# A minibinder for a Bacillus cereus ArsR/SmtB protein

The target is an ArsR/SmtB family transcription factor from Bacillus cereus. Its binding site joins helical stretches near both ends of the chain with neighbouring loops.

Target sequence: MSNWYILGLLGNSTRLSIVCKLITYGSLSVSDLSKQTRITEDLIVQHLRKLAFGNIVISERIGKRLHFKIKDNKSIEIIKVLGLLN

Starting binder, 92 residues: SSLEEELMKTILELARAIKNGGSPAKQINLLVEIFRLLSELSSSEEEEEEETEEEILKKLEKKLEKFAKKNGISPKDVKELIKKIIKIRKIL

Predicted structure:
């Protein structure tokens, strides 16, 4: 499987928004991501599953809450080269 | 040549999207298409040793700059984009 398949996961406005928020804030729960993006928690979970399968994000349990953070620094570097980080 | 022409057109489309503030998702999808086309060009040879994607881009640089000028796109912008594409390929 080619590495740009993983890059293609970022070619969705919702997934790209999630990734940019995680880059900005470091680690966020589903609730935080829902608030930051104004997208329902159900849709956030669906997109996080896709990002996790692509090794772009990883979950981390902090207390009783599940948080997500960027796993793949390559995605961060590519977003920076393209000047897409806000 | 048809594949090469499609690659050049897609690179110019990305250059326009970057300059005009095209959506971030669109820019990424164009980049993915560029890499797909480069992969097809790189693997079209019969020999075990194939041209790298970077070698293809460097070989096409003059053509891309002329193609950009012909299509109203700054050759400088295309040259900078080629550098970004090579940089991203090395990250991958």
């Amino acid at each position: 499987m080619s590495n740009w398949y993983i890059l293609g996961l970022l070619g969705n406005s919702t997934r790209l928004s999630i990734v940019c928020k995680l880059i900005t804030y470091g680690s966020l729960s589903v609730s935080d991501l829902s608030k930051q993006t104004r997208i329902t928690e159900d849709l956030i979970v669906q997109h996080l599953r896709k990002l996790a399968f692509g090794n772009i994000v990883i979950s981390e349990r902090i207390g009783k809450r599940l948080h997500f953070k960027i796993k793949d620094n390559k995605s961060i570097e590519i977003i920076k080269v393209l000047g897409l980080l806000n | 040549s048809s594949l090469e022409e499609e690659l050049m057109k897609t690179i110019l489309e990305l250059a326009r999207a970057i300059k005009n503030g095209g959506s971030p998702a669109k820019q990424i999808n164009l980049l993915v298409e560029i890499f797909r086309l480069l992969s097809e060009l790189s693997s079209s040879e019969e020999e075990e040793e194939e041209e790298t994607e970077e070698e293809i881009l460097k070989k096409l640089e003059k053509k891309l700059e002329k193609f950009a000028k012909k299509n109203g796109i700054s050759p400088k912008d295309v040259k900078e984009l080629i550098k970004k594409i090579i940089k991203i390929r090395k990250i991958l």

All structures and binding effects here are computed, not measured, and may be mistaken. Each mutant makes two swaps in the binder and is compared with the running best, initially the starting design. Neither swap can therefore take sole credit or blame.

## Helices 2 and 4 across the site

True or false: isoleucine in place of Ser39, with leucine in place of Ile88, weakens binding.

Prediction: True, it becomes much weaker. Position 39 in helix 2 still touches target Trp4, and position 88 in helix 4 still meets target Ile78, Val81 and Leu82. However, binder Ile91 and Leu92 both lose target Ile78, though Leu92 gains target Leu7. Leucine's different branching may unsettle the neighbouring packing.

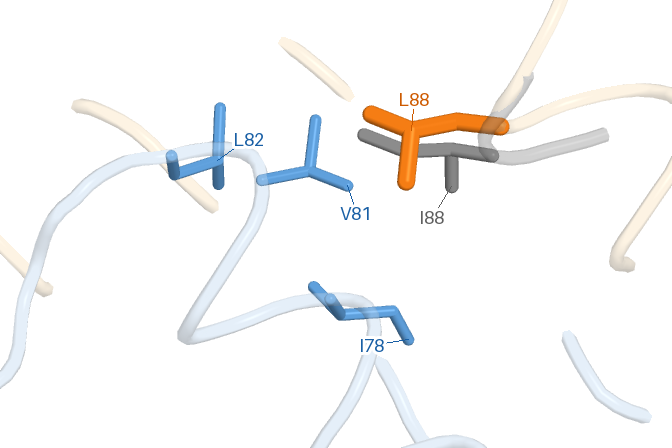
Leucine in place of Ile88 beside target Ile78, Val81 and Leu82, with the old side chain gray, the new one orange and the target's residues blue. In every panel, a dashed line is a polar contact in that particular model; some don't hold up in repeat predictions, and the text doesn't count them.

What consequence do phenylalanine in place of Val32 and asparagine in place of Ile88 have?

Prediction: Binding becomes far weaker. Phe32 in helix 2 keeps target Leu7 and reaches Trp4, but Asn88 retains only Val81 of its three target partners, and binder Ile91 loses target Ile78. A small polar amide probably covers this greasy patch poorly.

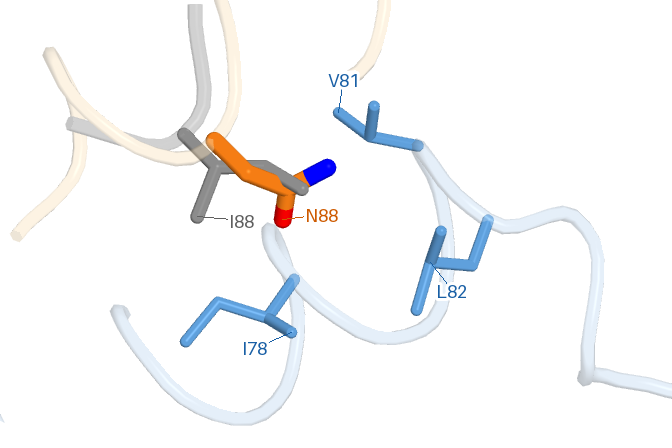
Asparagine in place of Ile88, with target Ile78, Val81 and Leu82.

Is binding gained or reduced with tryptophan in place of Phe35 and lysine in place of Ile88?

Prediction: Greatly reduced. Phe35 in helix 2 originally lies against target Trp4 and Leu7, but the mutant has no reliable modelled arrangement, so its contacts are unknown. Extra bulk there, or a charge against the hydrophobic patch facing position 88, could be responsible.

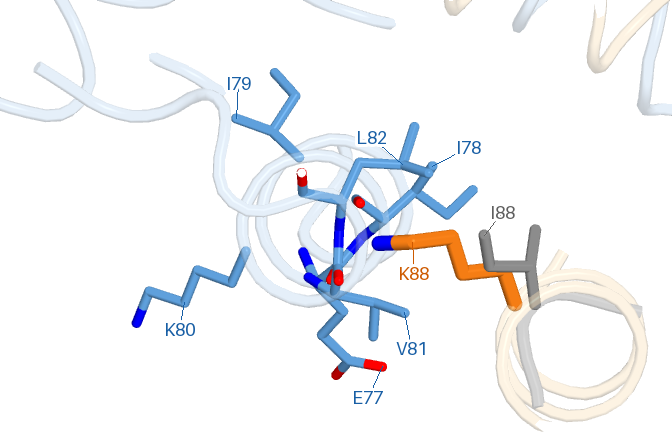
Lysine in place of Ile88, laid onto the earlier design's pose, near target Ile78, Val81 and Leu82.

## Around the target's Gly11 and the binder's tail

If we introduce leucine in place of Ala25 and tyrosine in place of Phe35, should the binder improve?

Prediction: No, expect a decline. Tyr35 keeps the same partners. Leu25, early in helix 2, holds target Gly11 and Asn12 but loses Ser13, and binder Asn29 loses its hydrogen bond to the backbone of target Gly11. The larger leucine may hinder that close approach.

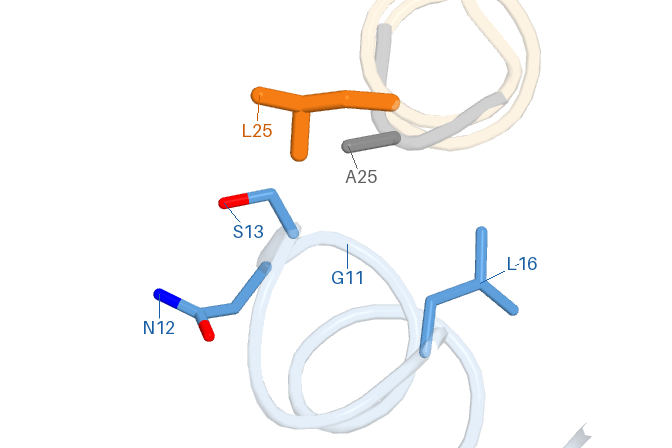
Leucine in place of Ala25, with target Gly11, Asn12 and Ser13.

Are glutamine in place of Asn29 and serine in place of Ile91 favourable or unfavourable?

Prediction: Unfavourable. Gln29 preserves the hydrogen bond to target Gly11. Ile91, in helix 4, rests on target Lys74, Glu77 and Ile78, whereas serine only grazes the first two. Binder Leu31 and Phe35 also lose target Leu7, suggesting looser hydrophobic packing overall.

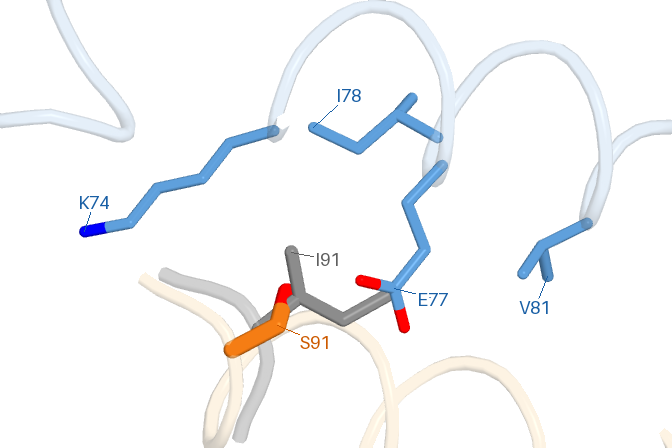
Serine in place of Ile91, with target Lys74, Glu77 and Ile78.

True or false: histidine in place of Ala25, with tyrosine in place of Leu92, weakens binding.

Prediction: True, it weakens. His25 keeps alanine's partners. At the binder's tip, Tyr92 retains target Asn3 and Ile78, adding a backbone hydrogen bond to the former and contact with target Lys74. Binder Ile91 loses target Ile78, but the contacts do not clearly explain the decline.

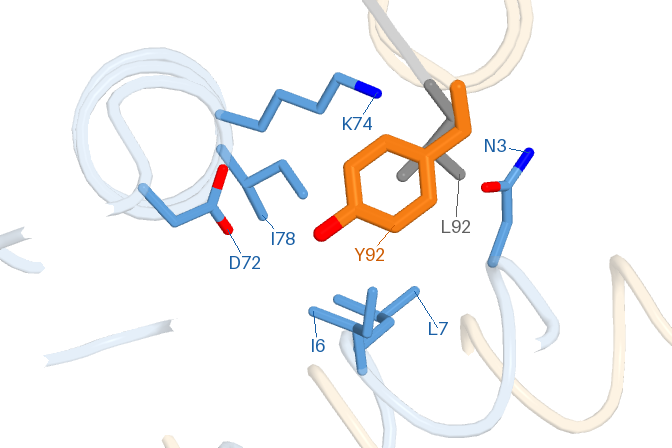
Tyrosine in place of Leu92, with target Asn3, Lys74 and Ile78.

## The hydrophobic centre and its edges

What happens to binding with methionine in place of Ile28 and phenylalanine in place of Glu53?

Prediction: It becomes stronger, and this mutant becomes the running best. Met28 in helix 2 keeps target Leu7, Leu10 and Gly11 while trading Leu16 and Leu84 for Ile78 and Leu82. Its flexible, nonpolar chain seems suited to bridging the site's two helical stretches. In helix 3, Phe53 settles against target Trp4, which glutamate only brushes.

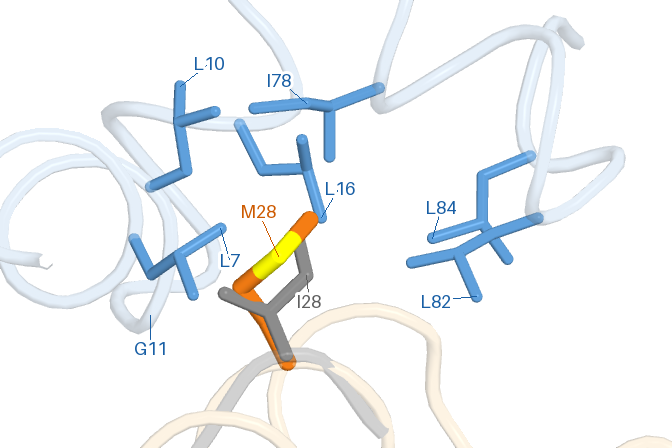
Methionine in place of Ile28, among target Leu7, Leu10, Gly11, Ile78 and Leu82.

Is binding gained or reduced with arginine in place of Lys87 and leucine in place of Ile91?

Prediction: Reduced. Arg87 in helix 4 touches target Val81 just as lysine does. Leu91 keeps target Glu77 but gives up Lys74 and Ile78, and binder Leu92 loses a backbone hydrogen bond to target Lys74. Isoleucine's shape may seat this end better.

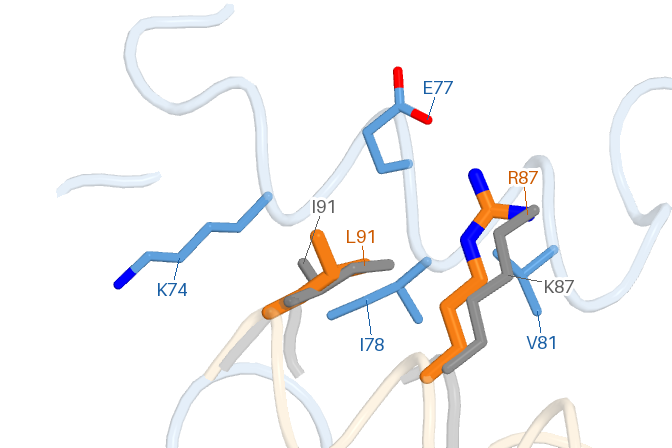
Arginine in place of Lys87 and leucine in place of Ile91, with target Lys74, Glu77, Ile78 and Val81.

With arginine in place of Met28 and lysine in place of Arg89, should we expect improvement?

Prediction: No, expect a steep decline, with no trustworthy bound structure. Lysine conserves the charge of Arg89, a helix 4 residue touching target Trp4. The likelier problem is arginine at 28, which would put a charge among the target's leucines.

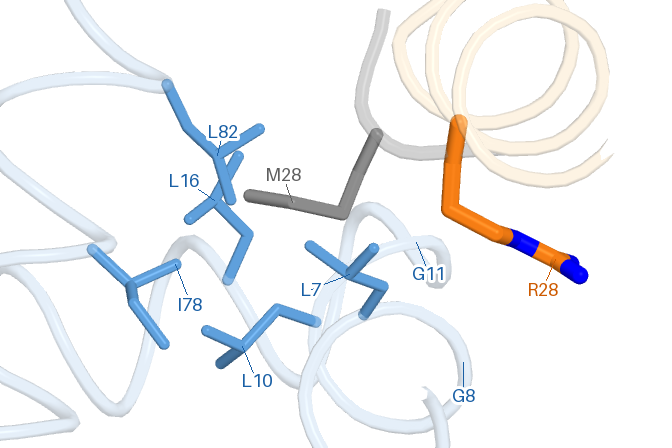
Arginine in place of Met28, with target Leu7, Leu10, Ile78 and Leu82.

State whether glutamine in place of Ile18, with glutamate in place of Ser39, is favourable or unfavourable.

Prediction: Favourable, and both swaps join the running best. Ile18 in helix 1 has no lasting target contact, whereas glutamine hydrogen-bonds to the backbone of target Leu82. Glu39 hydrogen-bonds to target Trp4, which serine hardly reaches. Binder Gln27 also gains target Leu84. Longer polar side chains plausibly secure both edges of the site.

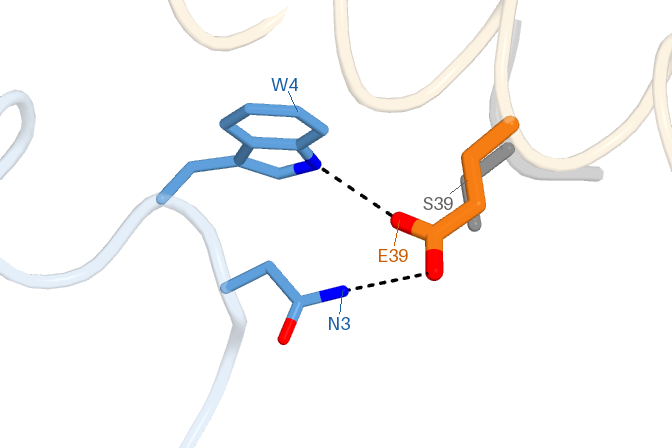
Glutamate in place of Ser39, with target Asn3 and Trp4.

True or false: leucine in place of Met28, with phenylalanine in place of Ile88, weakens binding.

Prediction: True, and by a wide margin. Leu28 holds only target Leu10, abandoning Leu7, Gly11, Ile78 and Leu82, while Phe88 keeps isoleucine's partners. Leucine may lack the reach, or the ring may prop the surfaces apart. Hydrophobicity alone appears insufficient.

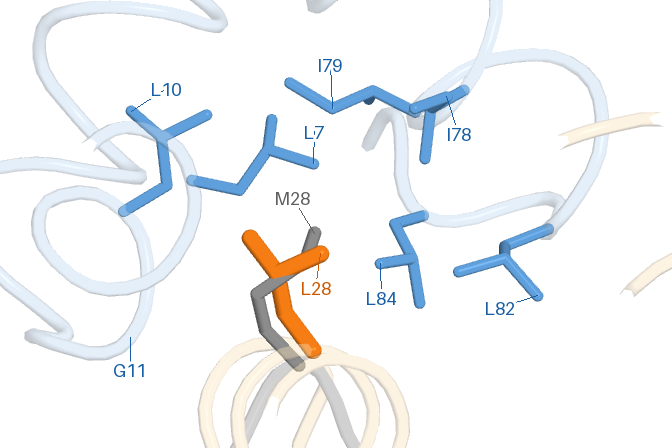
Leucine in place of Met28, with target Leu7, Leu10, Gly11, Ile78 and Leu82.

## The target's Trp4, Leu7 and nearby surfaces

What consequence do valine in place of Phe53 and methionine in place of Arg89 have?

Prediction: Essentially none, and the running best stays. Both positions lose steady contact with target Trp4, while binder Arg36 picks it up and Leu92 regains its backbone hydrogen bond to target Lys74. The lost contacts seem dispensable or replaceable.

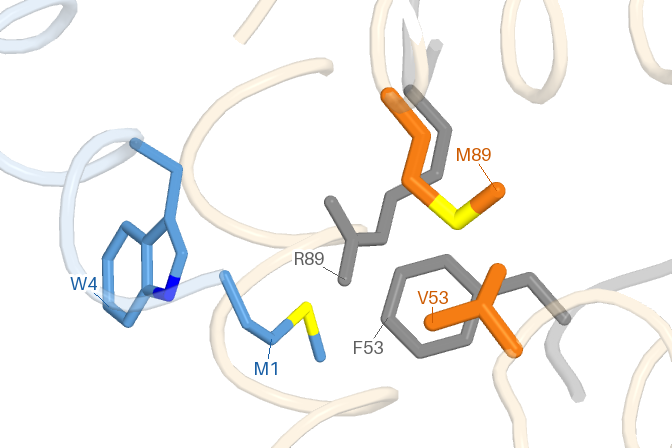
Valine in place of Phe53 and methionine in place of Arg89, with target Met1 and Trp4.

Is binding gained or reduced with glutamate in place of Leu31 and arginine in place of Lys87?

Prediction: Reduced. Position 31 in helix 2 shifts from target Leu7 to Leu82, and binder Phe53 and Arg89 lose target Trp4. Arg87 again keeps target Val81. A carboxylate is probably a poor neighbour for either leucine.

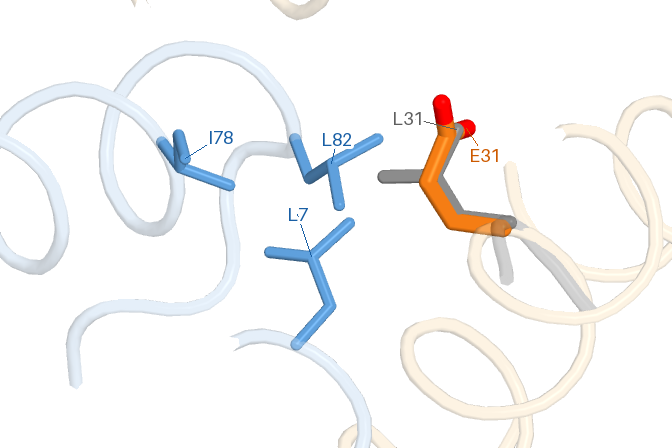
Glutamate in place of Leu31, with target Leu7, Ile78 and Leu82.

If we introduce serine in place of Phe35 and arginine in place of Leu92, should binding improve?

Prediction: No, expect it to fall. Ser35 keeps target Trp4 but loses Leu7. Leu92 covers target Trp4, Leu7 and Ile78, whereas arginine merely skims Lys74. Binder Met28 and Leu31 also leave target Leu7, so losing its nonpolar cover is a likely cause.

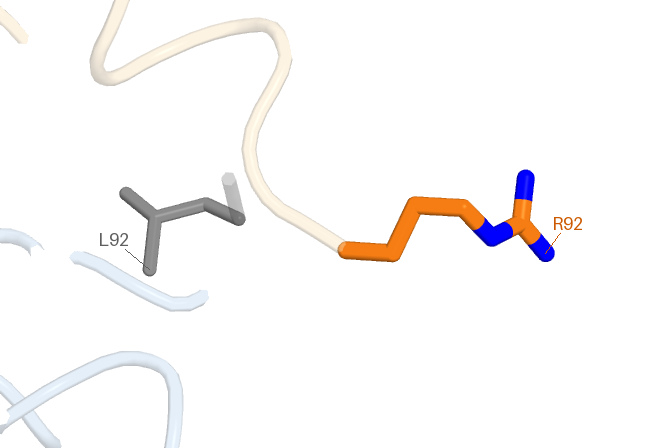
Arginine in place of Leu92, with the old binder laid onto the new pose and no target residue close enough to draw.

Are asparagine in place of Ala25 and tyrosine in place of Lys87 favourable or unfavourable?

Prediction: Neither; they look neutral and are not kept. Asn25 loses target Asn12 but hydrogen-bonds to the backbone of target Ser13, and Tyr87 stays on target Val81. Binder Met28 and Leu31 lose target Leu7, while Met28 gains target Leu16. Gains and losses may cancel.

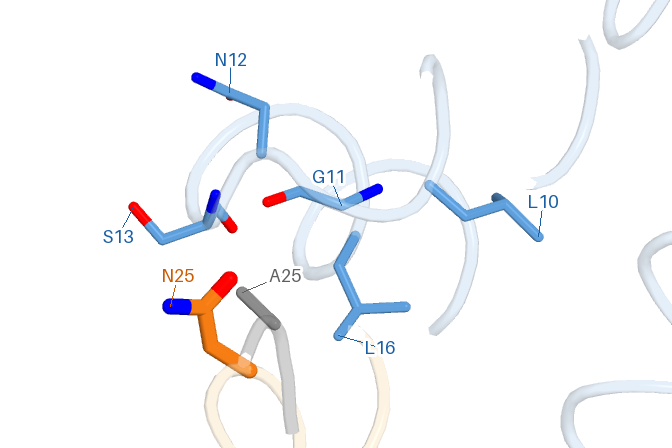
Asparagine in place of Ala25, with target Gly11, Asn12 and Ser13.

True or false: leucine in place of Val32, with glutamate in place of Arg36, weakens binding.

Prediction: False, it becomes stronger, and both swaps are kept. Leu32 extends valine's contact with target Leu7 to include Trp4. Phenylalanine does likewise in an earlier mutant that fares badly, though alongside Asn88. Position 36 in helix 2 scarcely meets target Trp4 before or after, so contacts leave its role unexplained.

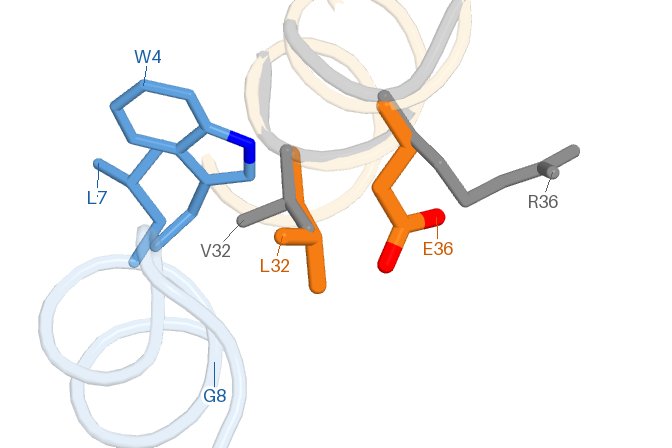
Leucine in place of Val32 and glutamate in place of Arg36, with target Trp4, Leu7 and Gly8.

## The whole interface

The best design carries Gln18, Met28, Leu32, Glu36, Glu39 and Phe53. It is predicted to bind far better than the start, through a confidently modelled interface.

Final binder: SSLEEELMKTILELARAQKNGGSPAKQMNLLLEIFELLEELSSSEEEEEEETFEEILKKLEKKLEKFAKKNGISPKDVKELIKKIIKIRKIL

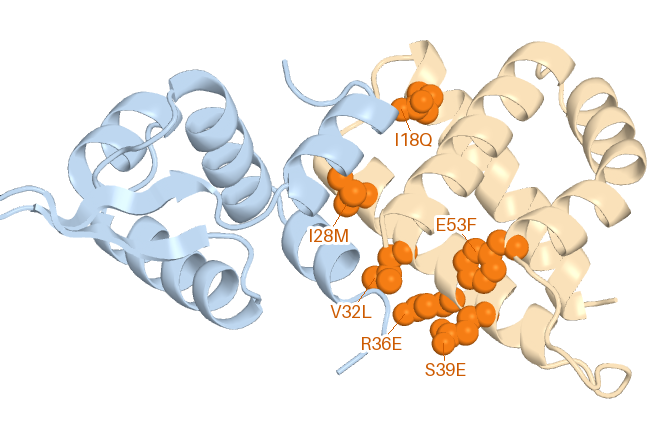
The final complex, target pale blue and binder pale orange, with side chains that differ from the start as orange spheres.

What does this target want from a binder?

The predictions favour a closely fitted hydrophobic centre. Binder Met28 bridges target Leu7, Leu10, Ile78 and Leu82, while binder Leu31, Leu32, Phe35 and Leu92 surround target Leu7, the last three also meeting Trp4. Isoleucines at binder positions 88 and 91 cover the target helix bearing Ile78, and every mutant replacing either fares worse, even with leucine.

At the edges, they favour hydrogen bonds: binder Gln18 to the backbone of target Leu82, binder Asn29 to that of target Gly11, and binder Glu39 to target Asn3 and Trp4. Binder positions 53, 87 and 89 appear more tolerant.

They argue against charges at binder positions 28, 31, 88 and 92, serine at 35 or 91, and larger side chains at 35 or 88. Leucine or histidine at 25 also looks less promising than alanine or asparagine. Since all swaps come in pairs, each preference remains an inference.